# Recognition of a Paenibacillus copper amine oxidase-like protein by a minibinder

Target, a copper amine oxidase-like protein from Paenibacillus: MTKYRRYLVRGLGVLLAAMFLMRAAGQEARLTSDEIQALRAVYPLYTNDPPHALVGNMPFRVAVALDAGTFAEVEIINARRTPSVYGYDAIVHWHIRGPRLPERVELFSIEYGWEPPLKPGMRIIAVLLESNAKRLAGQYPIVWHLAYYVTDDGYVLSTRDDDFSAAMNGRRAGRLVDEIRRIPPKP

Starting minibinder: DDVKLILAFVADRDGKAKTVVVEVPADQTVVSVEPSYDDDGDDVLVVVVRDEDGDRHVQIVDL

Predicted complex (target, then binder):
């Protein structure tokens, strides 16, 4: 008698957990277009970028499938300007996919008059892969077209427009994390 | 000293992601950055720049 009750309780628990997860995935909140546009004052797009200093020919889904680096959520602790780049100290809050990183990392972005500034307290979800540059060894470039701002309320905003970014803009950060984890690696 | 940096994020022929920092003279404008192959079939990055006179120049960078 008691073992049948244990099976029923475990079976109900698994079923309820599955139903909750399905409902949570289907009831995701999303920012409106007006809310997104208002947030662009803090989280700008690269819509006015005439020079193409960054090659964005690897789509986000391809970068994930190739395991192009570590996908993580990071928080900017400070920002500094150097002669060639903006430098950032950051904390890795959430390892999403790929090789593990130290809790503290250094990032950089190339400054040519059109990069959005990151300020202390801002968070992004990005792919982190070291560059070939010896003088920037140990630092990770921010690949803007593969990076997403994370708002204080936990929504994501792209830095560029493409089909994947259009699908993710204004969604909960958990949707982007789920997509990054769902994509199978290429053999 | 009077250079600027560009960042390329590309896949090589084997499908491995590469992040490449390229130095370009500060007074030139980057027109395009494309992955390609050299005469030996090795993966390269082709960087096209434009000088102040509007003339285009090509830099070849190993991946």
């Amino acid at each position: 008698m008691t073992k049948y009750r244990r099976y029923l309780v475990r079976g109900l628990g698994v079923l309820l957990a599955a139903m909750f997860l399905m409902r949570a995935a289907g009831q995701e909140a999303r920012l409106t277009s007006d809310e997104i546009q208002a947030l662009r004052a803090v989280y700008p797009l690269y819509t006015n970028d005439p020079p193409h200093a960054l090659v964005g020919n690897m789509p986000f889904r391809v970068a994930v499938a190739l395991d192009a680096g570590t996908f993580a959520e990071v928080e900017i602790i400070n920002a500094r300007r150097t002669p060639s780049v903006y430098g950032y100290d950051a904390i890795v809050h959430w390892h999403i996919r790929g090789p593990r990183l130290p809790e503290r990392v250094e990032l950089f972005s190339i400054e040519y008059g059109w990069e959005p500034p990151l300020k202390p307290g801002m968070r992004i979800i990005a792919v982190l892969l070291e560059s070939n540059a010896k003088r920037l060894a140990g630092q990770y470039p921010i690949v803007w077209h593969l990076a997403y701002y994370v708002t204080d309320d936990g929504y994501v905003l792209s830095t560029r427009d493409d089909d994947f970014s259009a699908a993710m803009n204004g969604r909960r950060a958990g949707r982007l994390v789920d997509e990054i984890r769902r994509i199978p690696p290429k053999p | 000293d009077d250079v600027k940096l560009i960042l390329a994020f590309v896949a090589d022929r084997d499908g491995k992601a590469k992040t490449v920092v390229v130095e370009v003279p500060a007074d030139q404008t980057v027109v395009s950055v494309e992955p390609s192959y050299d005469d030996d079939g090795d993966d390269v990055l082709v960087v096209v720049v434009r000088d102040e006179d509007g003339d285009r120049h090509v830099q070849i960078v190993d991946l």

All structures and binding effects described here are computed, and none has been checked by experiment.

## Step 1. V10T and A17G

Substituting V10T and A17G in the starting binder, the first template, is predicted to impair binding. V10 only grazes target V55 and M58, while A17 rests against target A68. Glycine removes that methyl group and may loosen the strand, but the variant has no reliable modelled placement to confirm this.

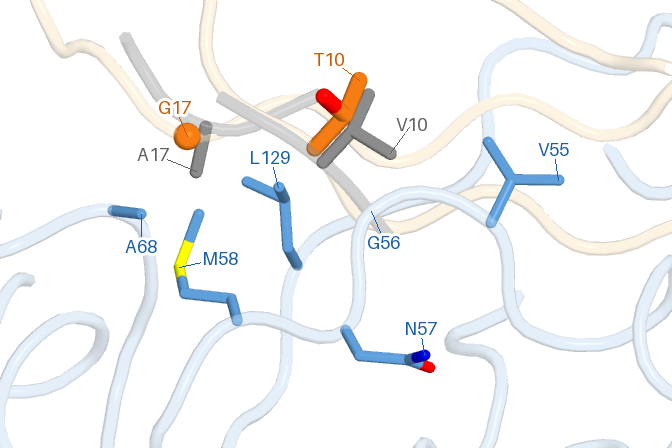
Binder A17G and V10T near target V55, M58 and A68, with old side chains gray, new ones orange and target residues blue. Each close-up shows one of several predicted models, with close polar atoms joined by dashes; the text goes by what most predictions agree on, which may be fewer bonds.

## Step 2. K4W, L5R and A8F

With K4W, L5R and A8F, predicted binding is weaker. Binder K4 has no steady partner and A8 brushes target V55, whereas L5 lies against target S84 and I110. Arginine may suit that spot poorly, though the complex is too uncertain to show it.

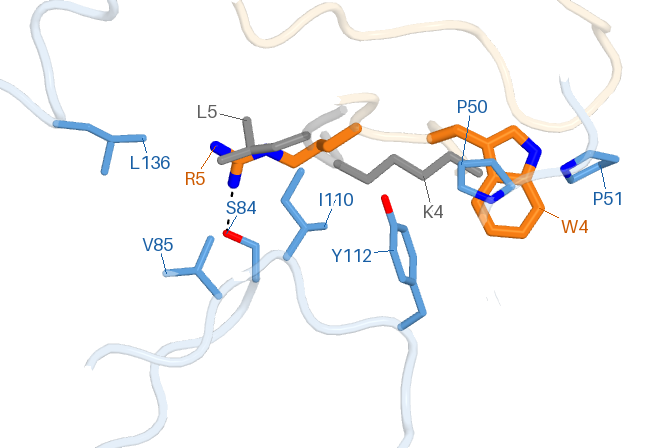
Binder L5R and K4W near target S84, I110 and Y112.

## Step 3. K4R and V10K

K4R with V10K gives a predicted loss, again without a dependable structure. Neither original residue engages the target much, so lost contacts explain little. Lysine may be unwelcome beside the nonpolar target residues V55 and M58.

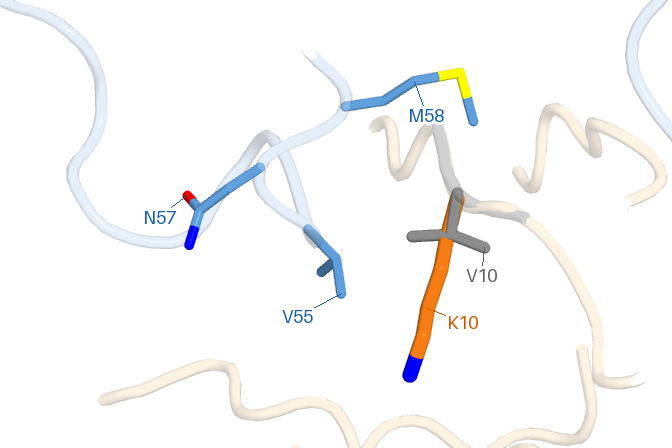
Binder V10K near target V55, N57 and M58.

## Step 4. F9Y and T19N

F9Y and T19N make the modelled interaction stronger. Binder Y9 retains phenylalanine's contacts with target M58, V143 and L146, and exchanges A68 for A63 and V127. Binder N19 keeps the backbone hydrogen bond to target N132, and its amide now bonds to the backbone of L129, which threonine merely touched. Either change could account for the gain, and both enter the template.

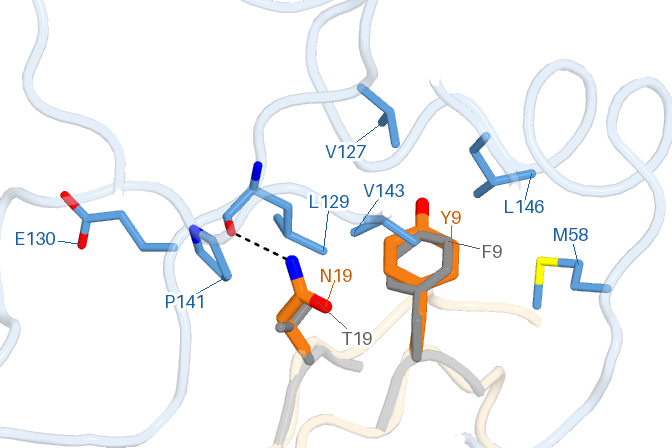
Binder F9Y and T19N near target M58, L129, P141, V143 and L146.

## Step 5. A8F and A11E

The pair A8F and A11E is predicted to improve binding. Binder A11 hardly reaches target M58 and L66, but glutamate lies along L66 and forms a salt bridge with K186. F8, like alanine, only skims target V55 in this model, so E11 is the likelier contributor. Both are carried forward.

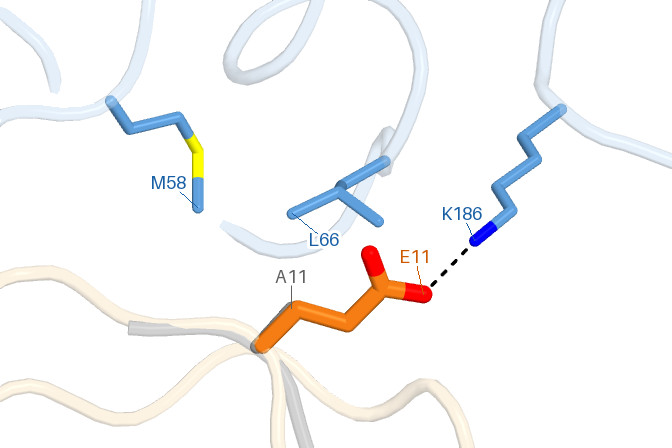
Binder A11E near target M58, L66 and K186.

## Step 6. K4E and L7V

After K4E and L7V, the modelled interaction gets weaker. Binder E4 picks up target Y112, while the shorter V7 keeps P141 but trades V143 for I110. Valine may fill this hydrophobic site less well, although its effect is not isolated. The step 5 template stays.

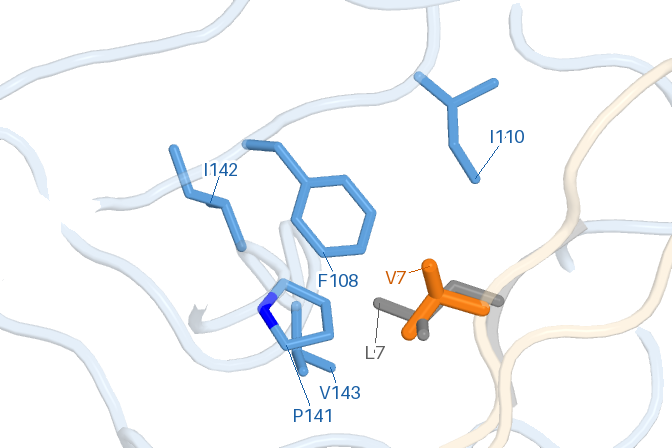
Binder L7V near target I110, P141 and V143.

## Step 7. L5I and L7I

L5I and L7I leave predicted binding about the same. Binder I5 adds target S84 but loses the backbone hydrogen bond to Y112. I7 gives up target V143 for F108 and I110, so losing V143 need not be costly. The changes may offset each other, and neither is kept.

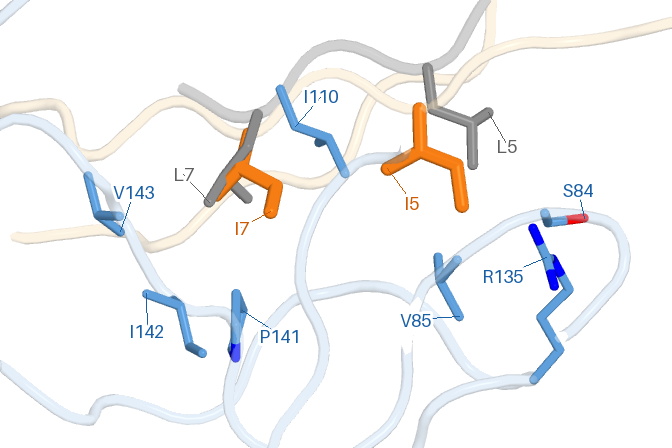
Binder L7I and L5I near target S84, I110, P141 and V143.

## Step 8. I6V, L7Q and E23D

Combining I6V, L7Q and E23D makes little predicted difference. Binder position 6 remains marginal. Q7 replaces leucine's hydrophobic contacts with a hydrogen bond to the backbone of target I142, and D23 forms a salt bridge with target R135. These polar gains may balance the lost packing. The template is unchanged.

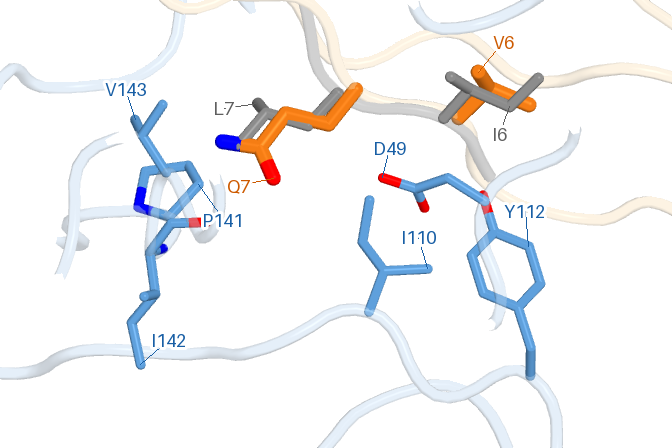
Binder L7Q and I6V near target I110, Y112, P141 and I142.

## Step 9. L7H and R56E

With L7H and R56E, the design is more likely to bind, by the model. Binder H7 preserves leucine's contacts with target P141 and V143 and adds I110, suggesting that a flat ring fits well here. Binder position 56 has no steady contact before or after, though its charge reversal could act indirectly. This becomes the template.

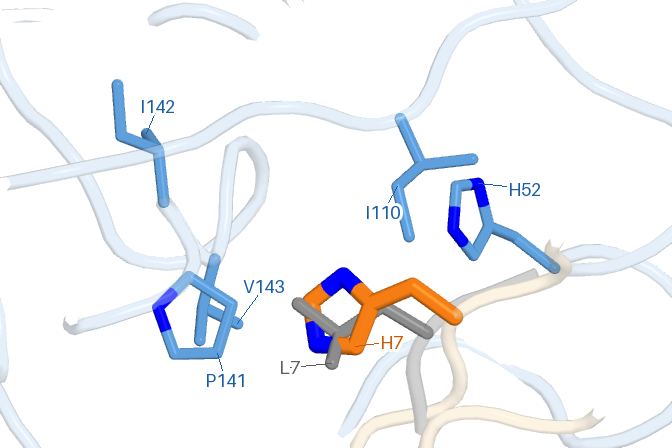
Binder L7H near target I110, P141 and V143.

## Step 10. I6W and E23W

I6W and E23W bring a large predicted loss. Binder W6 meets target P50 and Y112 instead of P51. W23 lies against target A133, R135 and L136 but cannot form glutamate's salt bridge to R135. The bulky rings apparently fail to repay what they displace.

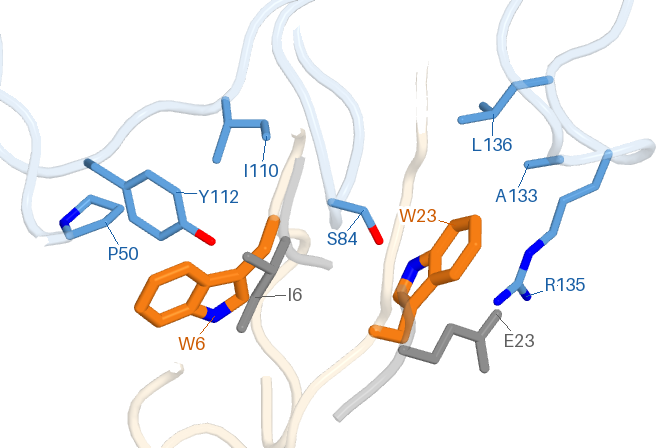
Binder I6W and E23W near target P50, Y112, R135 and L136.

## Step 11. Y9F, V20S and V21N

Predicted binding is much weaker with Y9F, V20S and V21N, and no trustworthy complex emerges. Phenylalanine already occupied binder position 9 at the start, and V20 scarcely meets the target. V21, however, nestles among target F108, I110, A133 and L136, making a polar asparagine there the leading suspect.

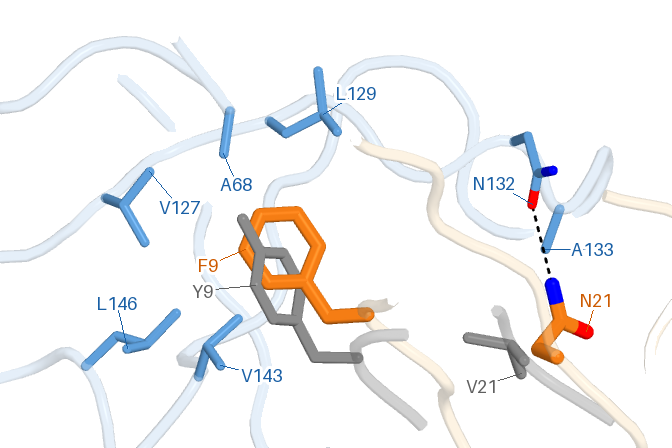
Binder Y9F and V21N near target N132, A133, V143 and L146.

## Step 12. E11D and V61S

E11D and V61S are predicted to impair binding sharply. Binder D11 touches target M58 but loses both L66 and the K186 salt bridge, while position 61 stays peripheral. Aspartate has the same charge as glutamate but is one methylene shorter, so reach probably matters.

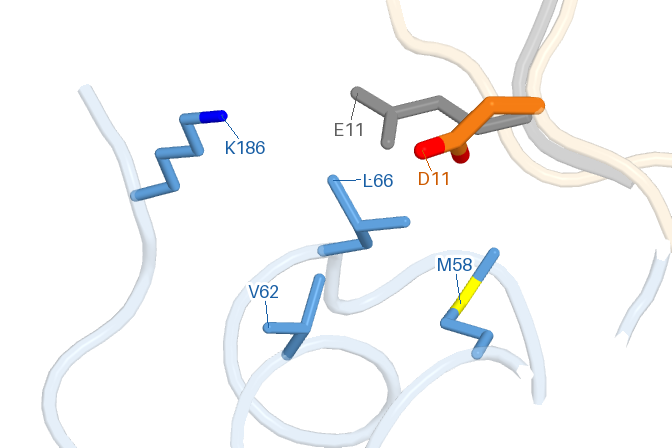
Binder E11D near target M58, L66 and K186.

## Step 13. E11A and A17I

The modelled interaction gets far weaker with E11A and A17I. Binder A11 forfeits target L66 and K186. I17 extends alanine's contact with L66 to M58, A68 and L129, but this evidently does not compensate. The result again points to E11, although crowding by isoleucine cannot be excluded.

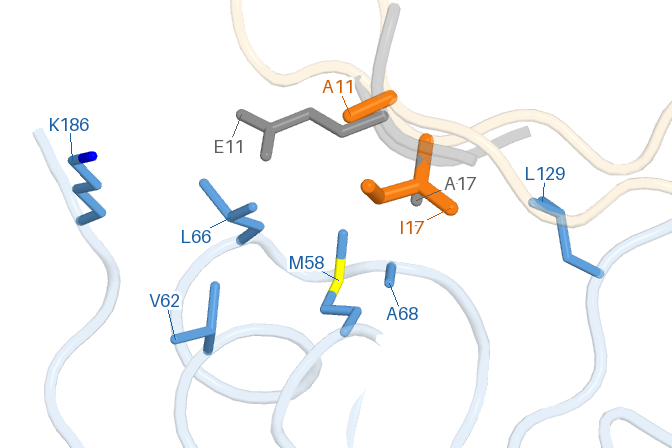
Binder A17I and E11A near target M58, L66, A68 and K186.

## Step 14. F8M, N19H and V31Q

F8M, N19H and V31Q leave the design much less likely to bind, by the model, and its placement is uncertain. In the template, F8 covers target P51 and V55, N19 bonds to the backbone of target L129, and V31 is marginal. Losing the ring or the amide could be responsible.

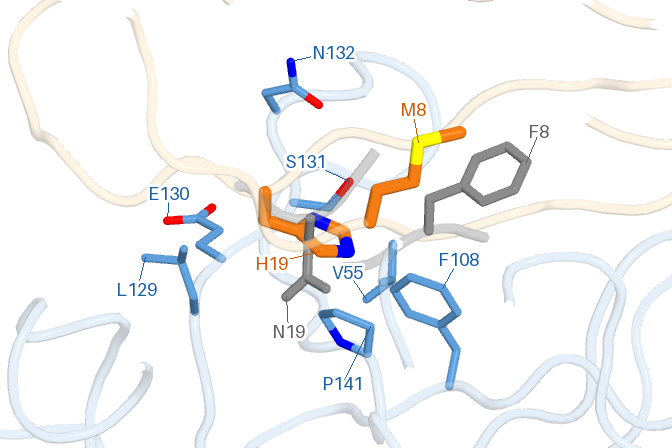
Binder N19H and F8M near target V55, L129, S131 and N132.

## Step 15. D1S, I6V and V10L

D1S, I6V and V10L yield a predicted gain, and all are kept. Binder position 1 stays free, V6 retains target P51, and L10 touches target V55 more lightly than valine did. Backbone hydrogen bonds appear from binder Y9 to target H52 and from binder D62 to target N132. The substituted side chains' own contacts do not explain the gain.

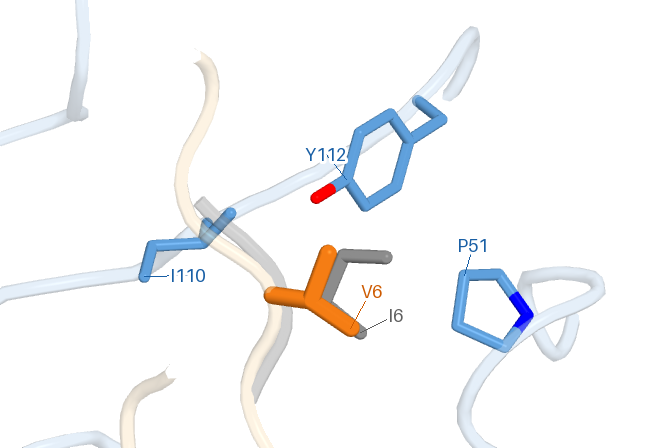
Binder I6V near target P51, I110 and Y112.

## What the predictions favor

The step 15 design is the best overall, with a confidently modelled interface and much stronger predicted binding than the start.

Final minibinder: SDVKLVHFYLEDRDGKAKNVVVEVPADQTVVSVEPSYDDDGDDVLVVVVRDEDGDEHVQIVDL

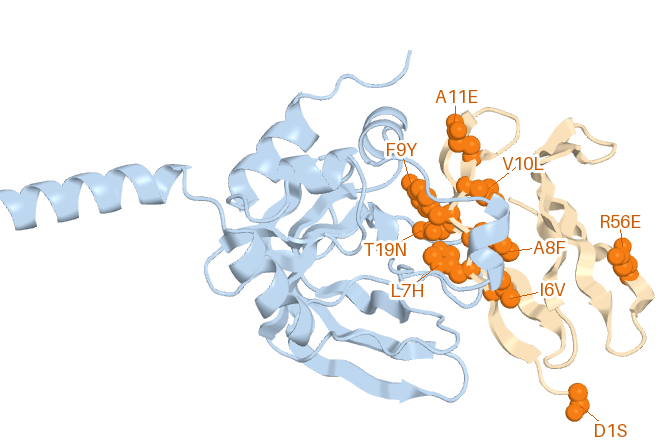
The final complex, with the target pale blue, the binder pale orange and side chains that differ from the start as orange spheres.

Because substitutions came in groups, individual preferences remain inferences. The binder's first two strands carry most of the interface. The predictions favor rings at binder positions 7 to 9: histidine against target I110, P141 and V143, phenylalanine over P51, H52 and V55, and tyrosine among M58, V143, H145 and L146. Aliphatic residues suit binder position 5, beside target I110, and position 21, beside F108 and L136.

The favored polar anchors are glutamate at binder position 11, long enough to reach target K186, asparagine at 19 for the backbone of target L129, and an acid at 23 for target R135. Backbone hydrogen bonds to target H52, Y112 and N132 complete the fit.

The largest predicted losses argue against shortening E11, making V21 polar, replacing F8 and N19 together, or placing tryptophans at 6 and 23. Added hydrophobic contact is not expected to make up for a lost salt bridge on this surface.